A minibinder and its mutants against an Epilithonimonas pyrophosphokinase

The starting design is a 93-residue minibinder that rests its first strand and second helix against 2-amino-4-hydroxy-6-hydroxymethyldihydropteridine pyrophosphokinase from Epilithonimonas. All structures and binding outcomes here are computed predictions, not measurements.

Target sequence: MSYNDVILLLGSNINNPENNVKDALLEIEKKVGAIIAKSRVISTKPVEFDSFNIFCNIAIRIKTQFSPFRLLAEIKTIERSMGRLQDSSDLGVYNDRIIDIDIILYNNIRFISRKLVIPHAKNLYERDFAIGIIKQVQ

Starting design: DPNIPFFILFQQFGKGILTSKFYKATGKVAHEYKTKEGTRSKSFILSGDVLTEADKATIERYARQLVGDDHLPELLKYLKEFNDSIEEFLAAN

In silico complex, binder last:
């Protein structure tokens, strides 16, 4: 069987972000593929917002049999299944996702489509927190 | 627009870059291999609404004619990803 070598970046900034990341890692291993490396977890406060919402991020390296489009679809299913915990406001809190999962690298390819672009340039080259933890699993 | 690829896959093989494109409006598959010596290309239109074994054989044959066999294991892995991405699109429609 042929396995693809993929780097994902996970993030959460609502409720218990560390537990949200942990739960997403369990779902990835069940539904997507084996995790073969993890970065350290980064927890940071937003610079311009209140101190109640901590950002939590991790990068992982996985082996998966999924194609790029199928991988995207399975990731979106995990994000949806983790959902939103509460719909209690008209003011946009409703739009926060419990978990975000981004495909960063897939093997040695460059893949370009309307829905998916790999490598993920912003996280590889522009976001310092992401650059650092992605390096830990490359 | 039928002239915009649904997706594009690139990888370097030896001295050149193989670009592979799928066009959803027409079913066209196109390979292009660019080196310092120039660009060579091959294309065809899928036989129907599925990616048949014959289509996969043509996709592989054209890529090998452009790239050569010096990097065949890497090329076959690249082509599997290309074919799987076409199949994922076709299954969703």
């Amino acid at each position: 069987m042929s396995y693809n070598d993929v780097i994902l970046l996970l993030g959460s900034n609502i409720n218990n972000p560390e537990n949200n990341v942990k739960d997403a890692l369990l779902e990835i291993e069940k539904k997507v593929g084996a995790i073969i490396a993890k970065s350290r977890v980064i927890s940071t406060k937003p610079v311009e917002f209140d101190s109640f919402n901590i950002f939590c991020n991790i990068a992982i390296r996985i082996k998966t049999q999924f194609s790029p489009f199928r991988l995207l679809a399975e990731i979106k299913t995990i994000e949806r299944s983790m959902g939103r915990l509460q719909d209690s406001s008209d003011l946009g809190v409703y739009n926060d996702r419990i978990i975000d999962i981004d495909i960063i690298l897939y093997n040695n390819i460059r893949f370009i489509s309307r829905k998916l672009v790999i490598p993920h340039a912003k996280n590889l080259y522009e976001r310092d927190f992401a650059i650092g933890i992605i390096k830990q699993v490359q | 627009d039928p002239n915009i690829p649904f997706f594009i896959l690139f990888q370097q093989f030896g001295k050149g870059i193989l670009t592979s494109k799928f066009y959803k409006a027409t079913g066209k598959v196109a390979h292009e291999y660019k080196t310092k010596e120039g660009t060579r290309s091959k294309s065809f239109i899928l036989s129907g609404d599925v990616l048949t074994e014959a289509d996969k054989a043509t996709i592989e044959r054209y890529a090998r004619q452009l790239v050569g066999d010096d990097h065949l294991p890497e090329l076959l892995k690249y082509l599997k990803e290309f074919n799987d991405s076409i199949e994922e699109f076709l299954a969703a429609n």

The binder's strand pairs with a target strand through backbone hydrogen bonds, from Ile8 to target Ile112 and from Phe10 to target Arg110. Binder Phe6, Phe7 and Leu9 cover a hydrophobic patch formed by target Phe69, Ile109 and Phe111. Along the helix, Lys77 and Lys80 meet the target's amino-terminal segment, Glu81 bonds to target Tyr106, and Ser85 and Glu88 lie against target Phe69.

Would changing lysine 80 to asparagine and glutamate 88 to threonine give a better binder? No, a far worse one is predicted. These helix residues originally touch target Ser2, Phe69 and Arg70, but the mutant cannot be placed reliably. Shorter side chains may fail to reach those partners, though neither mutation can be blamed alone.

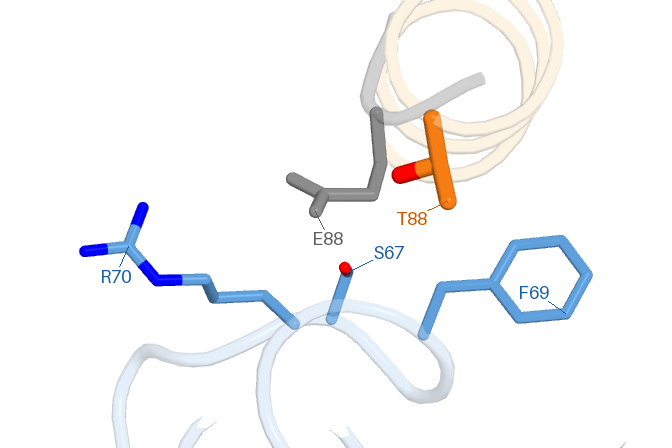
Glutamate 88 (gray) to threonine (orange), overlaid on the earlier pose, with target Ser67, Phe69 and Arg70 in blue. Throughout, dashed lines are the polar contacts of just the one model drawn; only those that persist from model to model count as bonds in the text.

If we mutate phenylalanine 6 to methionine, should we expect improvement? No, expect a steep decline. The ring on this strand position sits against target Phe69, and with a flexible chain in its place the model settles on no dependable arrangement, leaving the cause uncertain.

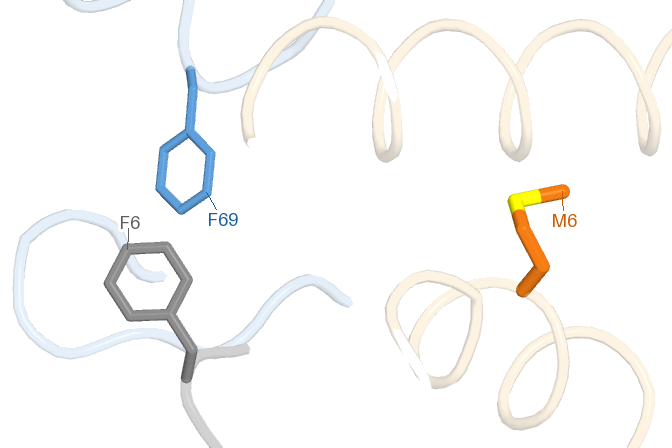
Phenylalanine 6 to methionine, overlaid on the earlier pose beside target Phe69.

What does phenylalanine 10 to methionine do to complex formation? It is predicted to be strongly disfavoured. Phe10 lays its ring across target Arg110 and Ile112 while pairing with the target strand. The mutant's placement is too uncertain to show what methionine does there.

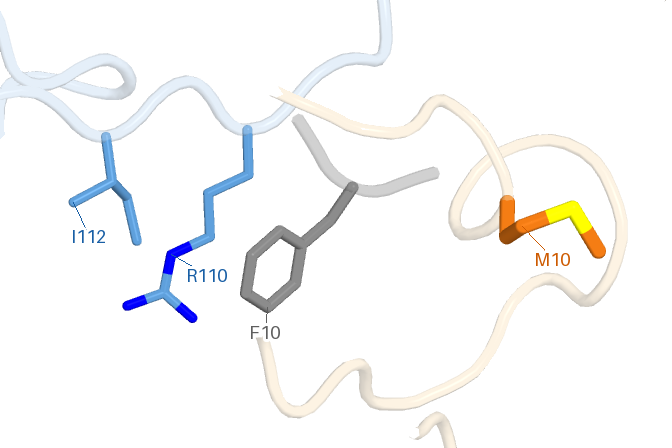
Phenylalanine 10 to methionine, overlaid on the earlier pose with target Arg110 and Ile112.

Would aspartate 84 to alanine make a better binder? Yes, a better one is predicted, and this mutant becomes the running best. Both side chains only graze target Ser67, so contacts do not explain the gain. Alanine's preference for helices may steady this part of the binder.

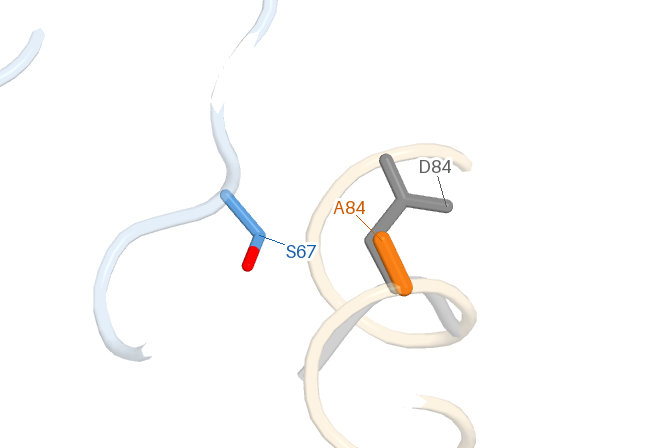
Aspartate 84 to alanine, near target Ser67.

Should we expect phenylalanine 10 to glutamine to help? Yes, a large improvement is expected, and Gln10 joins Ala84 in the running best. The backbone bond to target Arg110 survives, while the ring's contacts with target Arg110 and Ile112 go. Since methionine fares badly, polarity may be what suits this spot beside a charged arginine.

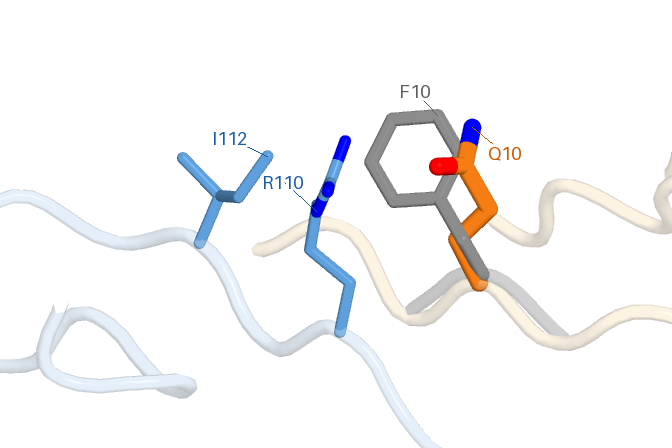
Phenylalanine 10 to glutamine, with target Arg110 and Ile112.

How does glutamate 88 to glutamine affect complex formation? It is predicted to be disfavoured. In the running best, Glu88 hydrogen-bonds to target Ser67 and the backbone of Arg70, and leans on Phe69 and Arg70. Glutamine keeps all but the Ser67 bond, suggesting that this bond or the negative charge matters.

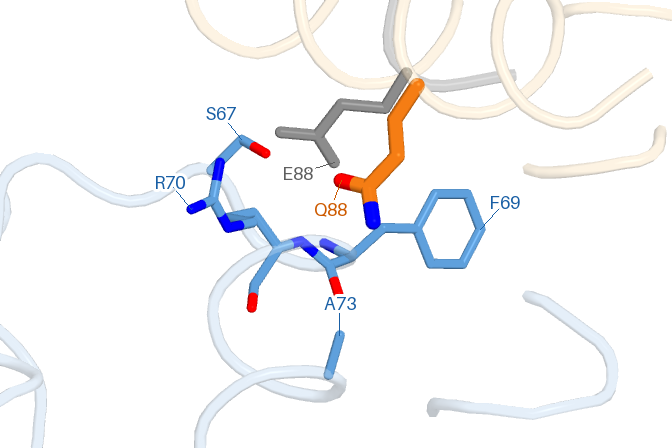
Glutamate 88 to glutamine, among target Ser67, Phe69, Arg70 and Ala73.

Would glutamine 10 to glutamate give a better binder? No, an equivalent one is predicted, so Gln10 stays. Glutamate retains the backbone bond to target Arg110 and adds a salt bridge to it. The cost of drawing water away from the charges may offset their attraction.

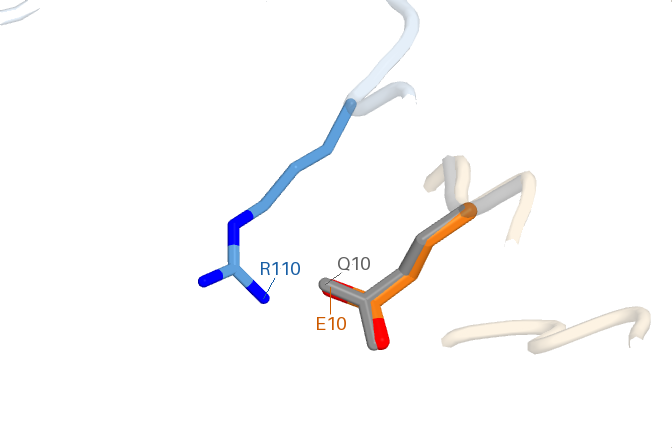
Glutamine 10 to glutamate, beside target Arg110.

If we change phenylalanine 6 to asparagine, should the binder improve? No, expect a decline. The small polar side chain leaves target Phe69 and merely brushes target Ile112, Ser113 and Arg114. Binder Phe89 now meets Phe69, apparently without making up the difference in this mutant.

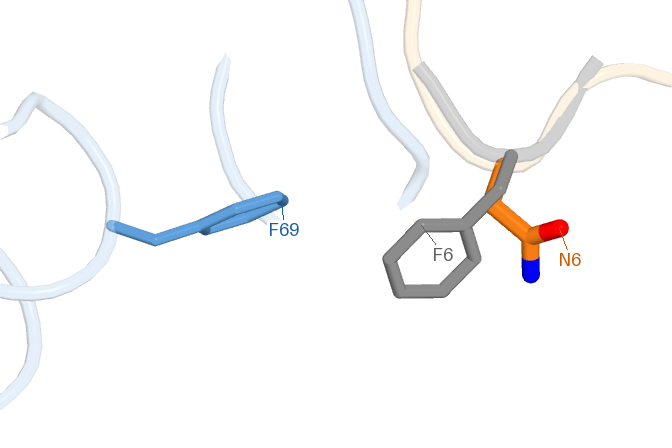
Phenylalanine 6 to asparagine, with target Phe69.

What is the effect of glutamine 11 to glutamate? Complex formation is predicted to be essentially unaffected, and Gln11 is kept. Either residue at this strand position rests on target loop residues Asn108 and Ile109, so their shared shape may count for more than charge.

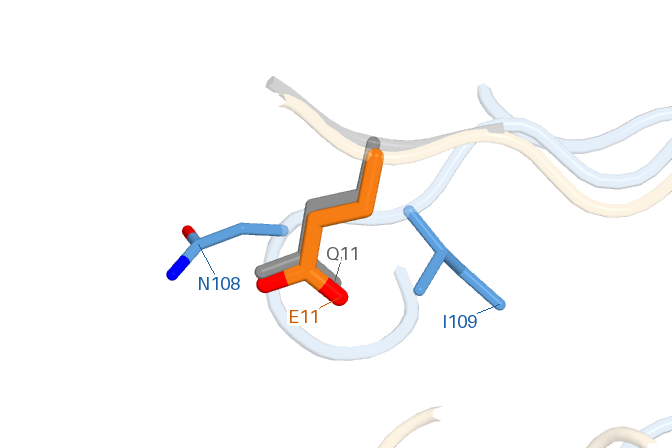
Glutamine 11 to glutamate, next to target Asn108 and Ile109.

Would phenylalanine 6 to tyrosine beat the running best? No, it is predicted to bind about as well, and Phe6 remains. Tyrosine preserves the aromatic contact with target Phe69, and its hydroxyl seems to add little.

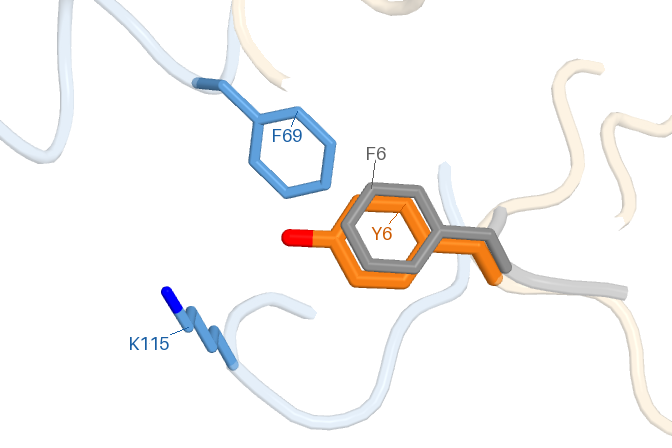
Phenylalanine 6 to tyrosine, with target Phe69 and Lys115.

Should we expect a gain from phenylalanine 7 to leucine with glutamate 88 to valine? No, expect a sharp decline. On the strand, Leu7 keeps target Phe111 but loses Phe69. On the helix, Val88 keeps target Phe69 but gives up the hydrogen bonds and the Arg70 contact. Binder Glu81 also loses a bond that it makes to target Asn4 in the running best. Any of these losses could contribute.

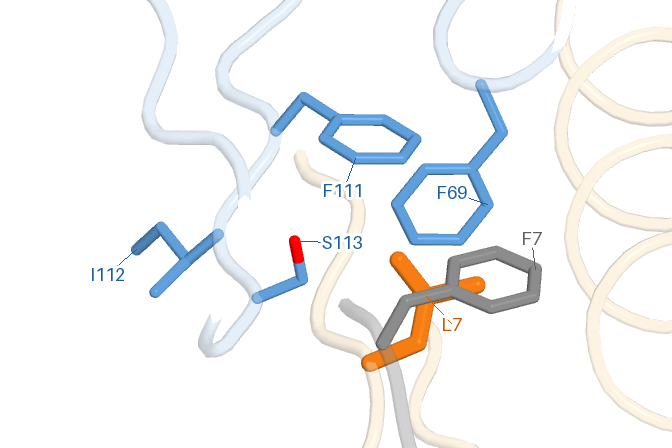
Phenylalanine 7 to leucine, with target Phe69, Phe111, Ile112 and Ser113.

What does phenylalanine 6 to aspartate do to complex formation? Little change is predicted, and the mutation is not kept. Like asparagine, aspartate leaves target Phe69 to binder Phe89 and only skims target Ile112, Ser113 and Arg114. A ring at position 6 thus appears dispensable, but the contacts do not say why aspartate fares better than asparagine.

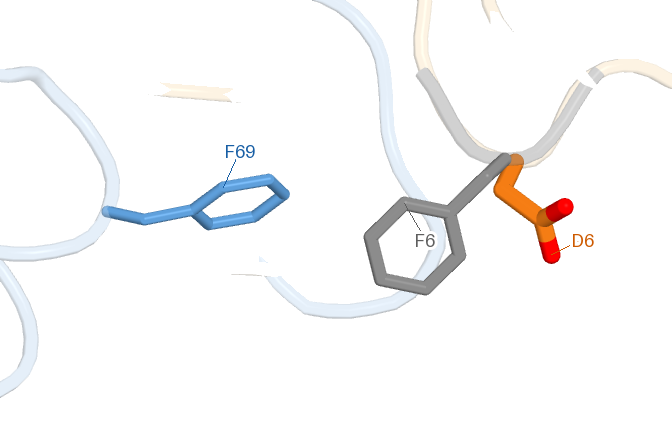
Phenylalanine 6 to aspartate, with target Phe69.

Would phenylalanine 7 to methionine plus lysine 80 to histidine make a better binder? No, a worse one is predicted. Met7 still reaches target Phe69 and Phe111, and position 80 has only a glancing contact with target Ser2 before and after. Lost ring-to-ring packing is a plausible cause, though the histidine may share the blame.

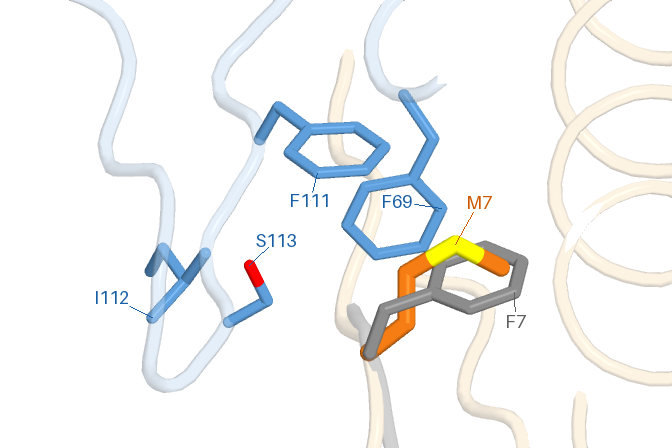
Phenylalanine 7 to methionine, with target Phe69, Phe111, Ile112 and Ser113.

If we introduce leucine 9 to isoleucine and alanine 84 to tyrosine, should binding improve? No, expect a decline. Ile9 keeps the strand's contacts with target Ile109 and Phe111, and Tyr84, like alanine, hardly reaches target Ser67. Binder Ser85 loses target Phe69, however, hinting that the branched or the bulky newcomer shifts the helix.

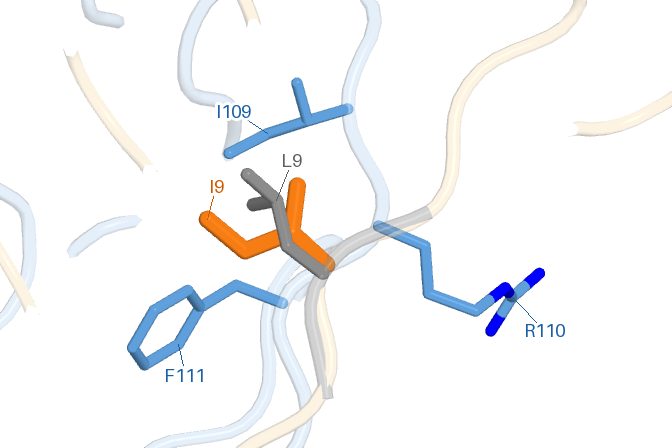
Leucine 9 to isoleucine, against target Ile109, Arg110 and Phe111.

How do glutamine 11 to tyrosine and glutamate 88 to glutamine affect complex formation? It is predicted to be strongly disfavoured. Tyr11 keeps target Asn108 and Ile109, while Gln88 stays against target Phe69 and Arg70 but bonds to neither Ser67 nor the Arg70 backbone. Gln88 is unfavourable alone, and the tyrosine seems to compound the damage.

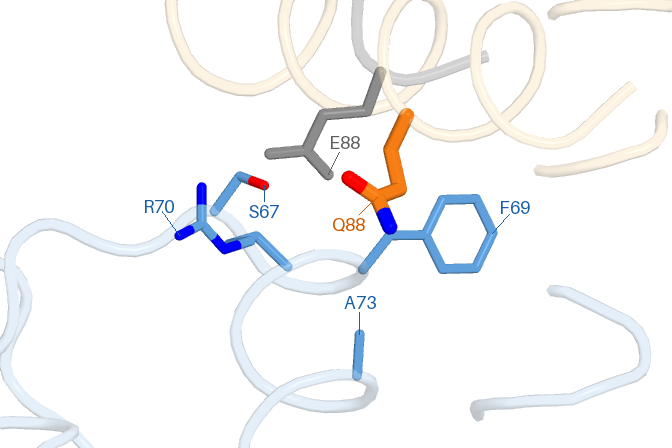
Glutamate 88 to glutamine in the double mutant, with target Ser67, Phe69, Arg70 and Ala73.

Would phenylalanine 7 to tyrosine give a better binder? No, the prediction is a worse one. The ring still lies against target Phe69 and Phe111, so no lost contact accounts for it. A polar hydroxyl may be unwelcome in this hydrophobic patch.

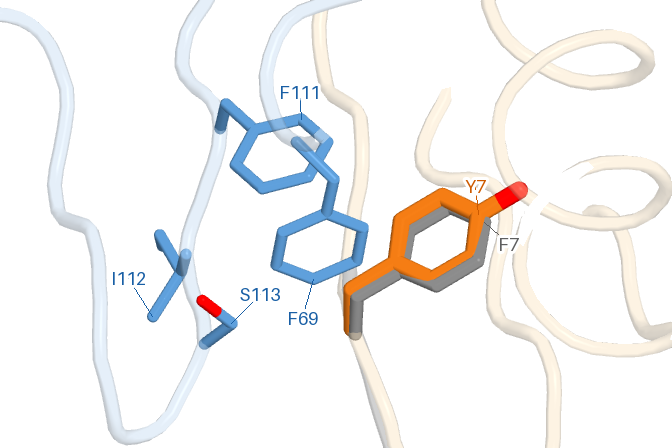
Phenylalanine 7 to tyrosine, with target Phe69, Phe111, Ile112 and Ser113.

Should lysine 77 to tyrosine with glutamate 81 to phenylalanine improve things? No, expect a large decline. Position 77 trades its bond to the backbone of target Tyr3 for bonds to the Ser2 backbone and Asn4. Phe81 touches target Asn4 and Ser67, but lacks glutamate's bonds to Asn4 and Tyr106, and binder Gln11 parts from target Asn108. Two large rings may be too much for this helix face.

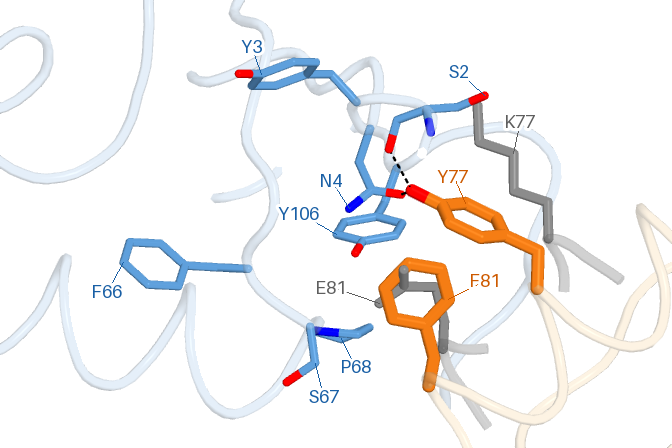
Glutamate 81 to phenylalanine and lysine 77 to tyrosine, with target residues including Ser2, Tyr3, Asn4, Ser67 and Tyr106.

What do glutamate 81 to valine and glutamate 88 to aspartate do to complex formation? It is predicted to be favoured, and both enter the running best. Val81 exchanges hydrogen bonds to target Asn4 and Tyr106 for nonpolar contact with Pro68 and Tyr106. Asp88 lets go of target Arg70 but retains the charge, the Ser67 bond and the Phe69 contact. Shorter side chains may seat the helix more snugly, though neither mutation is tested alone.

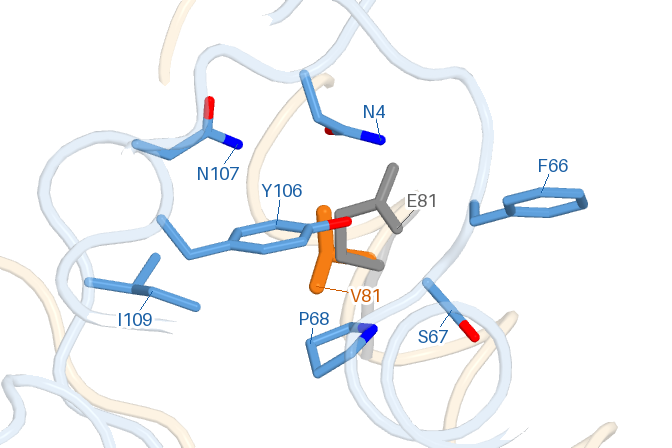
Glutamate 81 to valine, with target residues including Asn4, Pro68 and Tyr106.

This last mutant is the best overall and is predicted to bind far better than the start. It carries phenylalanine 10 to glutamine, glutamate 81 to valine, aspartate 84 to alanine and glutamate 88 to aspartate.

Final design: DPNIPFFILQQQFGKGILTSKFYKATGKVAHEYKTKEGTRSKSFILSGDVLTEADKATIERYARQLVGDDHLPELLKYLKVFNASIEDFLAAN

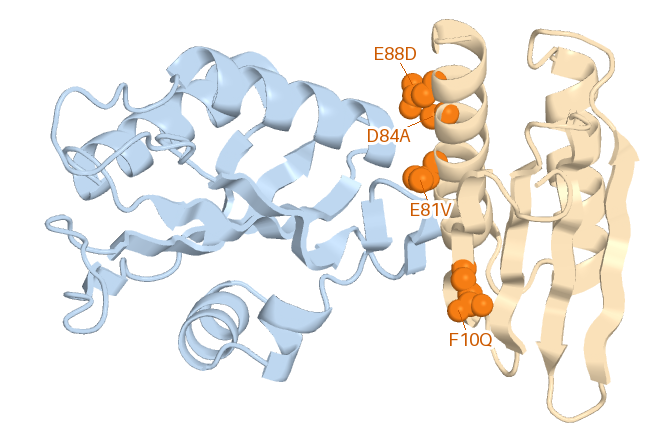
The whole final complex, with the target pale blue, the binder pale orange and side chains that differ from the start as orange spheres.

What does this target want from a binder? The predictions favour a strand whose positions 8 and 10 pair with the backbone of target Ile112 and Arg110, with phenylalanine at 7 and leucine at 9 covering target Phe69, Ile109 and Phe111. Position 10 does best with polar glutamine or glutamate, and 11 accepts either. Position 6 takes phenylalanine, tyrosine or aspartate, but does poorly with methionine or asparagine.

On the binder's helix, the predictions favour alanine at 84, and compact valine at 81 against target Pro68 and Tyr106 combined with an acidic residue at 88 that bonds to target Ser67. They argue against methionine at 10, tyrosine at 7, large rings at 77 and 81 together, and removing the carboxylate at 88.